# Designing a minibinder against a HypC family chaperone

The surface covered by this binder combined hydrophobic strand residues, neighbouring loops and a helix bearing both nonpolar and acidic side chains. It belonged to a HypC/HybG/HupF family hydrogenase formation chaperone from Actinomycetota, and the 86-residue minibinder met it mainly with its second and third helices.

Target sequence: MCLGIPARVVAVADGDARVADVETGSTRRRVSLDMLPAGGKRVEAGDWVVVHMGFAMDAIGADEAMDILRSMAELGMAEGVGIPETAAE

Starting binder: SSEADRLWEKAEKLIKKITEKIEKSDIKNSKKKKLLKLWLNIALNGMPNLRKLLDTDDEESEERKEELLMNFISFLEEILEFIPAQ

All structures and effects on binding described here came from computational prediction, not from laboratory measurement. Each candidate was made from the best design so far, called the parent, and compared with it. Target residues are labelled as such; all others are the binder's.

## Helix 3 across the strands and loops

The first candidate had leucine in place of Phe75, whose ring lay against target Leu3, His52 and Met57. With leucine, the binder was predicted to bind far less tightly. Leu75 kept a backbone hydrogen bond to target His52 and still touched target Met57, but no longer reached target Leu3. The smaller side chain probably could not span this patch.

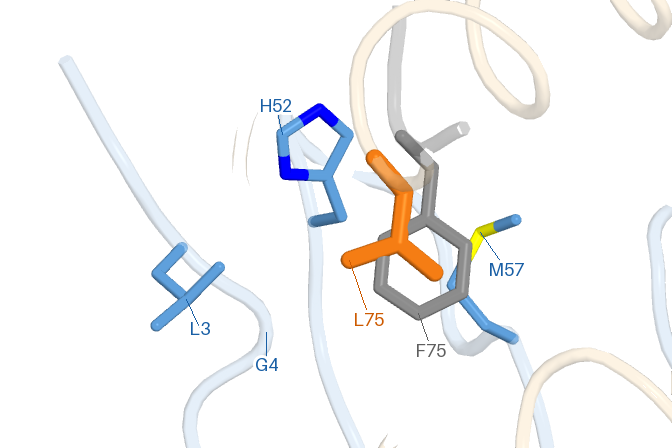
Leucine (orange) in place of Phe75 (gray), with target Leu3, Gly4, His52 and Met57 in blue. Dashes in these pictures mark polar contacts in a single prediction; a bond that most other predictions lack is treated as absent in the text.

Next came isoleucine in place of Arg64 and tyrosine in place of Glu78. Arg64 had hydrogen-bonded to target Ser32, formed a salt bridge with target Asp34 and touched target Phe55; Glu78 had met target Leu3 and His52. This candidate was expected to bind more weakly than the parent. Tyr78 kept the glutamate's partners, whereas Ile64 made no lasting contact. Losing the arginine's interactions was a plausible cause, although neither mutation was tested alone.

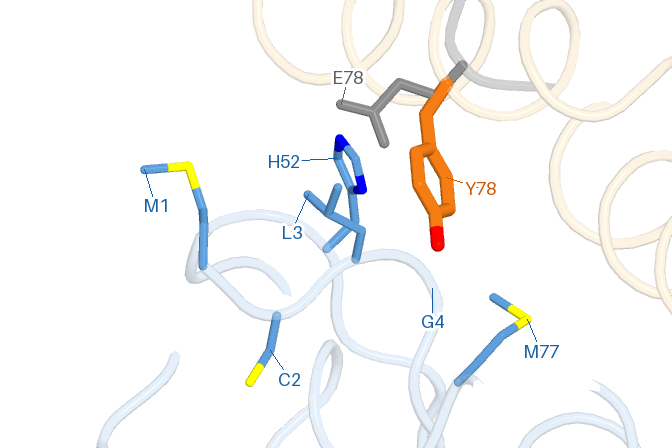
Tyrosine in place of Glu78, near target Leu3, His52 and Met77.

## The target's helix and the surface around its Phe55

On helix 2, histidine was put in place of Lys31, which had touched target Leu75 and formed a salt bridge with target Glu74. The candidate was flagged as probably tighter than the parent in the prediction. His31 gave up the salt bridge but kept both neighbours and hydrogen-bonded to target Ser71, while Lys34 settled against target Asp67 and Ile68. A compact polar ring may have seated the helices together better. This candidate became the parent.

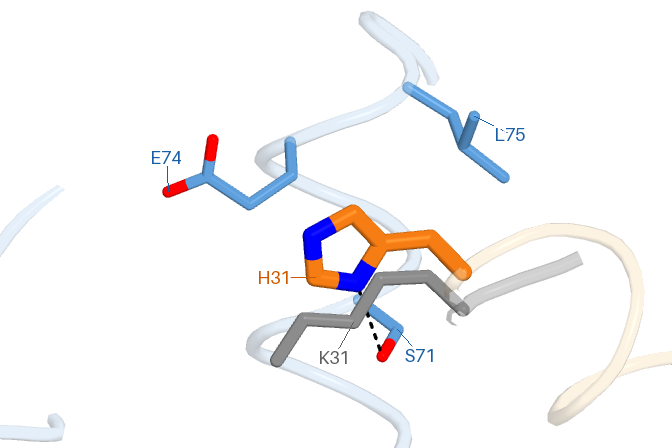
Histidine in place of Lys31, beside target Ser71, Glu74 and Leu75.

Glutamate in place of Lys34 was combined with lysine in place of Leu68. Lys34 had made a salt bridge with target Asp67 and touched target Ile68; Leu68, on helix 3, had rested on target Met35 and Phe55. The modelled interaction suffered greatly. No reliable arrangement of the complex emerged, so new contacts could not be read. Charge repulsion at position 34, a charge on a hydrophobic surface at position 68, or both could have been responsible.

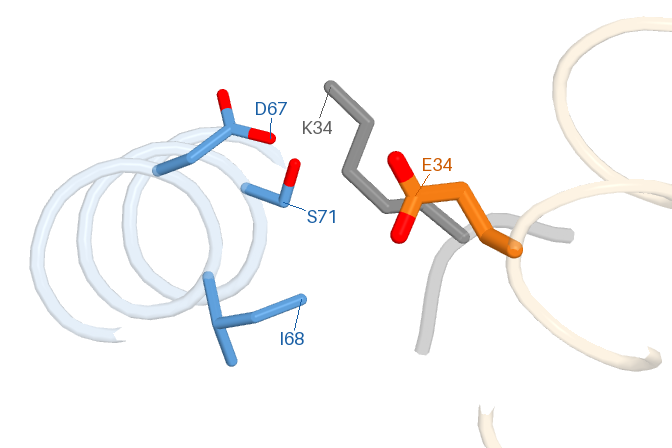
Glutamate in place of Lys34, laid onto the parent's pose beside target Asp67, Ile68 and Ser71.

Another candidate had phenylalanine in place of Asn71, a helix 3 residue touching target Phe55. The predicted outcome was a loss of affinity. The ring reached target Met35, His52, Met53, Phe55 and Met57, but Arg64 lost its hydrogen bond to target Ser32 and Glu67 left target Phe55. Its bulk perhaps disturbed the neighbours, so that broader contact did not mean a better fit.

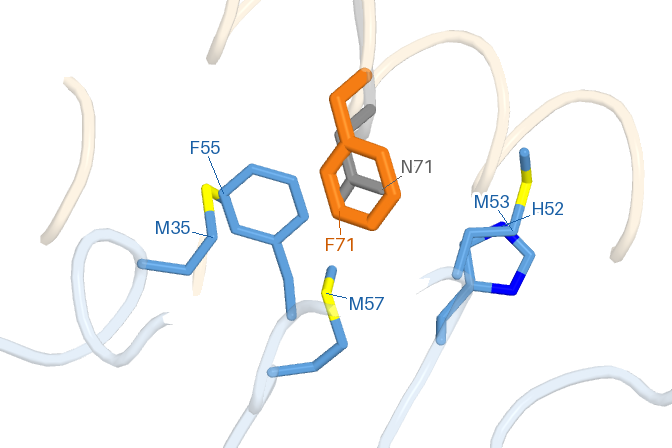
Phenylalanine in place of Asn71, among target Met35, His52, Met53, Phe55 and Met57.

Valine in place of the same Asn71 came with arginine in place of Asn41, which had lacked a stable partner on the target. With both, the binder was predicted to bind more tightly. Val71 lay against target Met35 and Phe55, and on helix 2 Arg41 formed a salt bridge with target Glu64. A modest hydrophobic group and a complementary charge each made chemical sense, but their contributions could not be separated. Both joined His31 in the new parent.

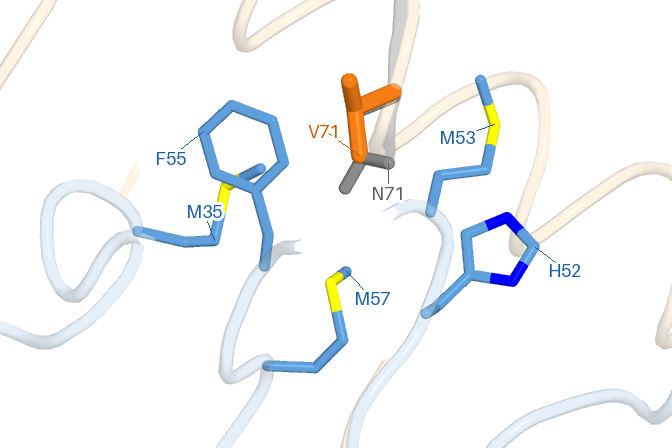
Valine in place of Asn71, among target Met35, His52, Met53, Phe55 and Met57.

Histidines were then put in place of Lys34 and Arg41, the salt-bridge partners of target Asp67 and Glu64. Weaker binding than the parent's was expected. His34 only grazed target Asp67 and Ser71, and His41 had no persistent contact. Histidine, being shorter and mostly neutral, probably could not stand in for long cations along this acidic helix.

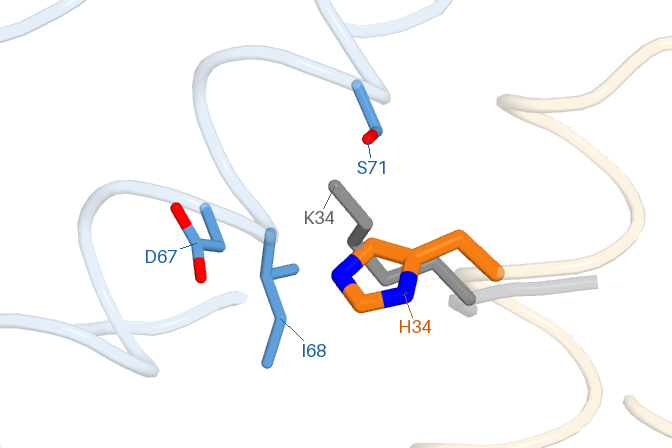
Histidine in place of Lys34, near target Asp67, Ile68 and Ser71.

## Polar contacts of helix 3 and the packing at Leu35

Histidine in place of Arg64 was paired with aspartate in place of Glu78. The arginine had engaged target Ser32, Asp34 and Phe55, and the glutamate target Leu3 and His52. Predicted binding was probably indistinguishable from the parent's. His64 hydrogen-bonded to target Asp34, and Asp78 touched only target Leu3. Set beside the earlier isoleucine, this suggested that a polar contact at position 64 could suffice without a salt bridge. The parent was retained.

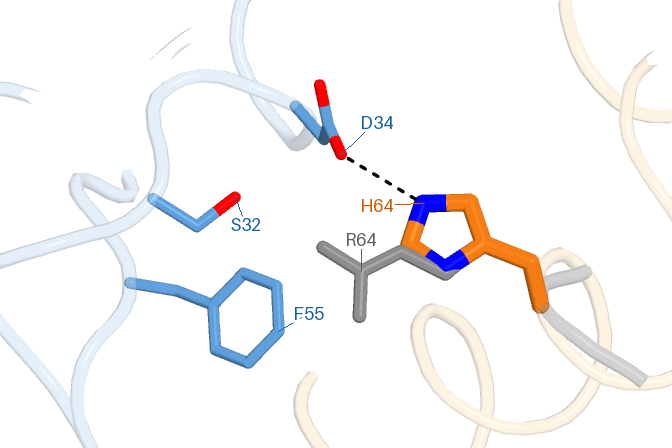
Histidine in place of Arg64, beside target Ser32, Asp34 and Phe55.

On helix 2, isoleucine was tried in place of Leu35, which had nestled among target Ile68, Met72, Leu75 and Met77. The computed strength of the interaction was essentially unaffected. Ile35 met target Ile68, Ser71 and Met72, so an equally large hydrophobic side chain apparently served despite shifted contacts. The parent kept leucine.

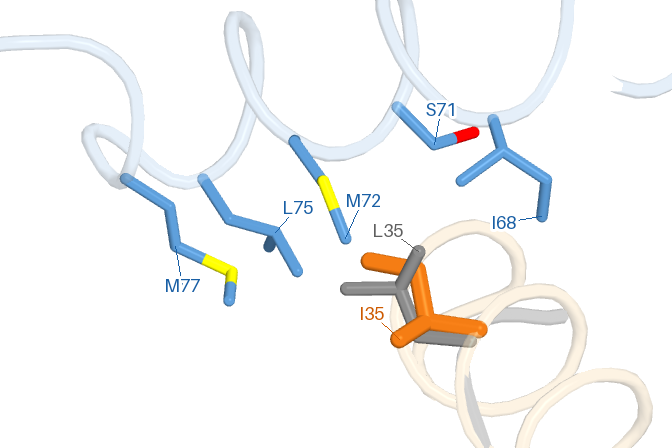
Isoleucine in place of Leu35, among target Ile68, Ser71, Met72, Leu75 and Met77.

Aspartate in place of Glu78, the neighbour of target Leu3 and His52, was then examined alone. The prediction was no appreciable change in affinity. Asp78 reached only target Leu3, which Ile79 no longer touched. The lost contacts seemed to matter little, and the mutation was not carried forward.

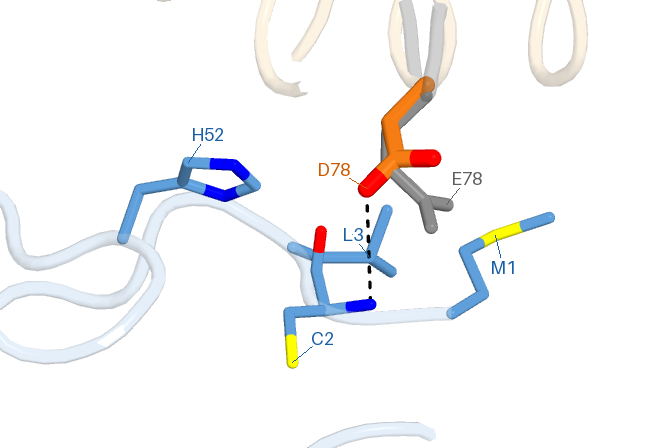
Aspartate in place of Glu78, near target Met1, Cys2, Leu3 and His52.

The next mutation put histidine in place of Ser74, which had hydrogen-bonded to target His52. With it, the modelled binder appeared to hold the target about as tightly. His74 preserved the bond and added contact with target Met53, while Arg64 packed less against target Asp34. The site evidently had room for a ring but offered no net reward, and serine stayed.

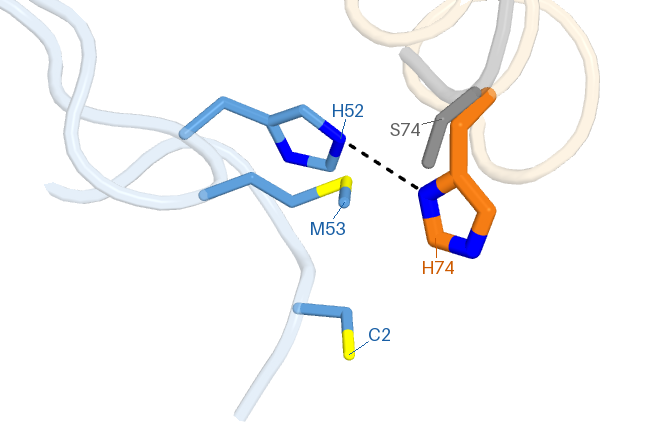
Histidine in place of Ser74, beside target Cys2, His52 and Met53.

Phenylalanine in place of Glu60 accompanied aspartate in place of Glu78. Glu60, in a loop, had sat near the like charge of target Asp34, and Glu78 against target Leu3 and His52. This candidate was expected to bind about as tightly as the parent. Phe60 touched target Arg18 and Asp34, Glu59 formed a salt bridge with target Arg18, and Asp78 kept only target Leu3. These contacts did not explain why removing a repulsion brought no gain. Neither mutation was kept.

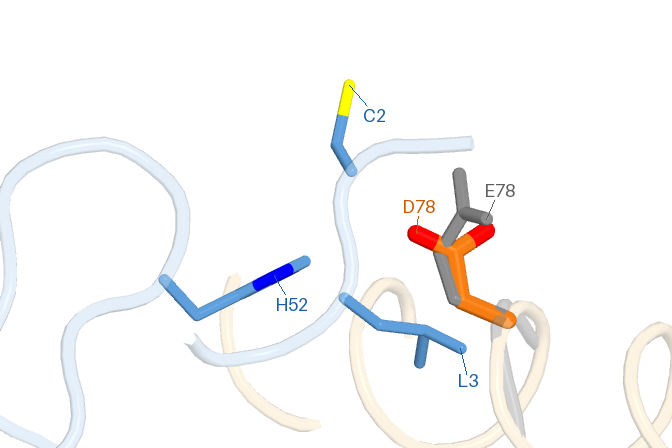
Aspartate in place of Glu78, near target Cys2, Leu3 and His52.

Isoleucine in place of Leu35 was next combined with histidine in place of Ser74. The old residues had met the hydrophobic patch around target Met72 and hydrogen-bonded to target His52, respectively. The pair was flagged as probably no different from the parent in predicted binding. Ile35 touched target Ile68, Ser71 and Met72; His74 touched target Met53 but lacked the hydrogen bond, which therefore seemed dispensable. The parent stood.

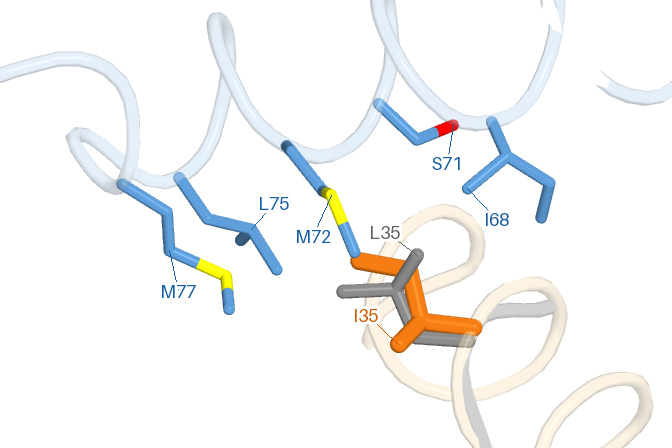
Isoleucine in place of Leu35, with target Ile68, Ser71, Met72, Leu75 and Met77.

Isoleucine in place of Leu35, at that same patch, also appeared with alanine in place of Glu81, which had made no stable target contact. The interaction was predicted to be about as strong as before. Ile35 again met target Ile68, Ser71 and Met72, and Ala81 found no partner, as suited a position outside the interface. Neither was adopted.

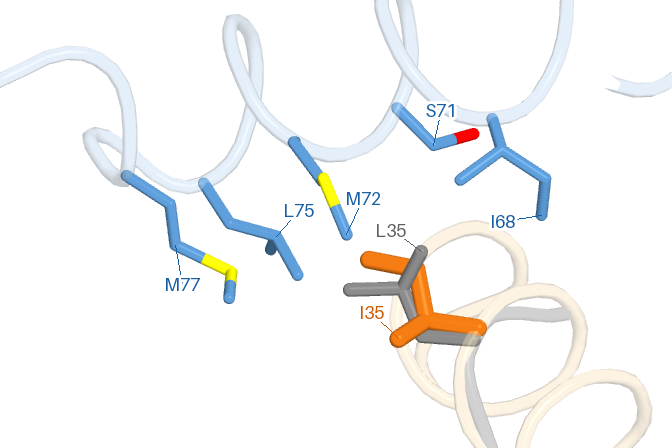
Isoleucine in place of Leu35, facing target Ile68, Ser71, Met72, Leu75 and Met77.

## The nonpolar surface around target Met35, Val50 and Met57

One candidate had glycine in place of Leu68 and tyrosine in place of Phe75. Leu68 had covered target Asp34, Met35 and Phe55, and Phe75 target Leu3, His52 and Met57. A loss of affinity was predicted. Tyr75 preserved the ring's contacts, but Gly68 scarcely reached target Met35, and Arg64 let go of target Ser32 and Phe55. Glycine removes packing and tends to destabilize helices, making it the likelier cause, though it was not tested alone.

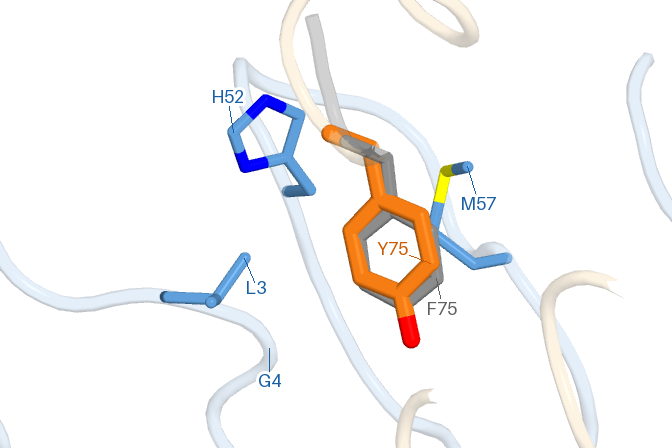
Tyrosine in place of Phe75, beside target Leu3, Gly4, His52 and Met57.

Methionine in place of Leu68 altered the same contact with target Asp34, Met35 and Phe55. With methionine, the binder was predicted to bind about as tightly. Met68 retained all these partners, suggesting that a flexible hydrophobic chain of similar size could do leucine's job. The parent was unchanged.

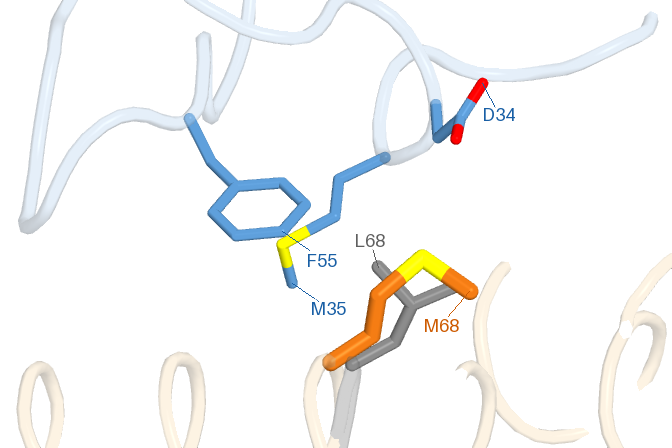
Methionine in place of Leu68, against target Asp34, Met35 and Phe55.

On helix 2, valine was put in place of Ile42, which had rested on target Val50, Met57 and Asp58. Binding was expected to be much like the parent's. Val42 reached the same residues, and Leu38 now touched target Val50, perhaps making up for the missing carbon. Isoleucine was retained.

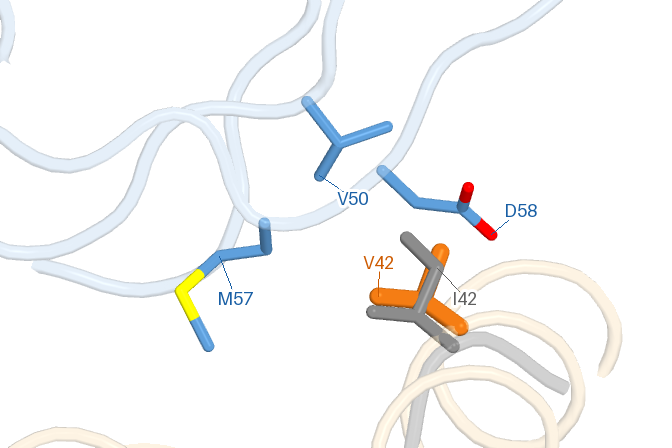
Valine in place of Ile42, beside target Val50, Met57 and Asp58.

Valine in place of Ile42, over those same strand residues, was also combined with phenylalanine in place of Leu38, which had touched target Ile68. The prediction marked this candidate as probably indistinguishable from the parent. Phe38 spread across target Val50, Ile60, Glu64 and Ile68, while Val42 lost target Met57. Gains and losses in packing may have cancelled, and neither mutation was kept.

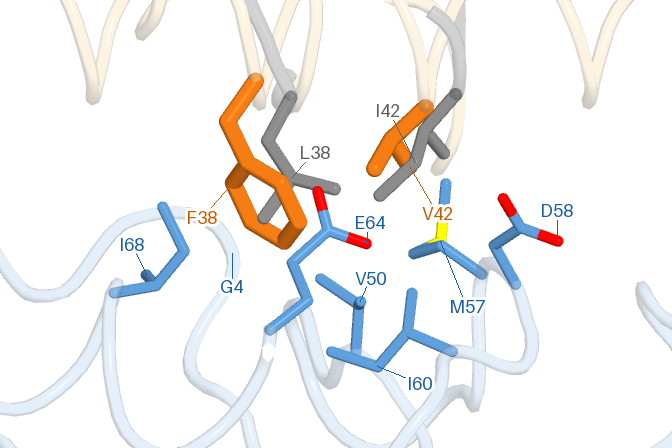
Phenylalanine in place of Leu38 and valine in place of Ile42, near target Val50, Met57, Asp58, Ile60, Glu64 and Ile68.

## The whole interface

The best design carried histidine in place of Lys31, arginine in place of Asn41 and valine in place of Asn71. It was predicted to bind far better than the starting binder, and its interface was modelled with confidence.

Final binder: SSEADRLWEKAEKLIKKITEKIEKSDIKNSHKKKLLKLWLRIALNGMPNLRKLLDTDDEESEERKEELLMVFISFLEEILEFIPAQ

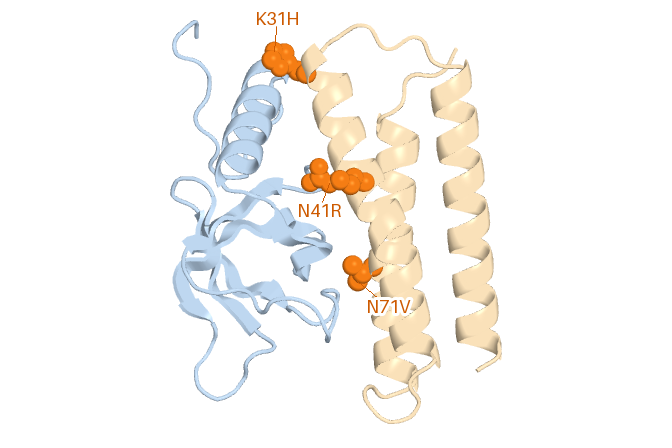
The final complex, with the target pale blue, the binder pale orange and the side chains that differ from the start as orange spheres.

Along the target's helix, the predictions favored histidine at position 31, beside target Ser71, and long positive side chains at 34 and 41, opposite target Asp67 and Glu64. The evidence for those charges came only from paired mutations. Positions 35, 38 and 42 supplied hydrophobic packing and tolerated the other nonpolar shapes tried.

Across the strands and loops, they favored an aromatic ring at 75 spanning target Leu3, His52 and Met57, leucine or methionine at 68, and a polar partner for target Asp34 at 64. Compact valine at 71 was favored in company with Arg41. Positions 60, 74, 78 and 81 accepted changes without a predicted gain.

The predictions argued against shrinking Phe75 to leucine or enlarging position 71 to phenylalanine. With less certainty, because the mutations came in pairs, they also disfavored removing or reversing the positive charges facing target Glu64 and Asp67, placing lysine or glycine at 68, and leaving target Asp34 without a polar partner.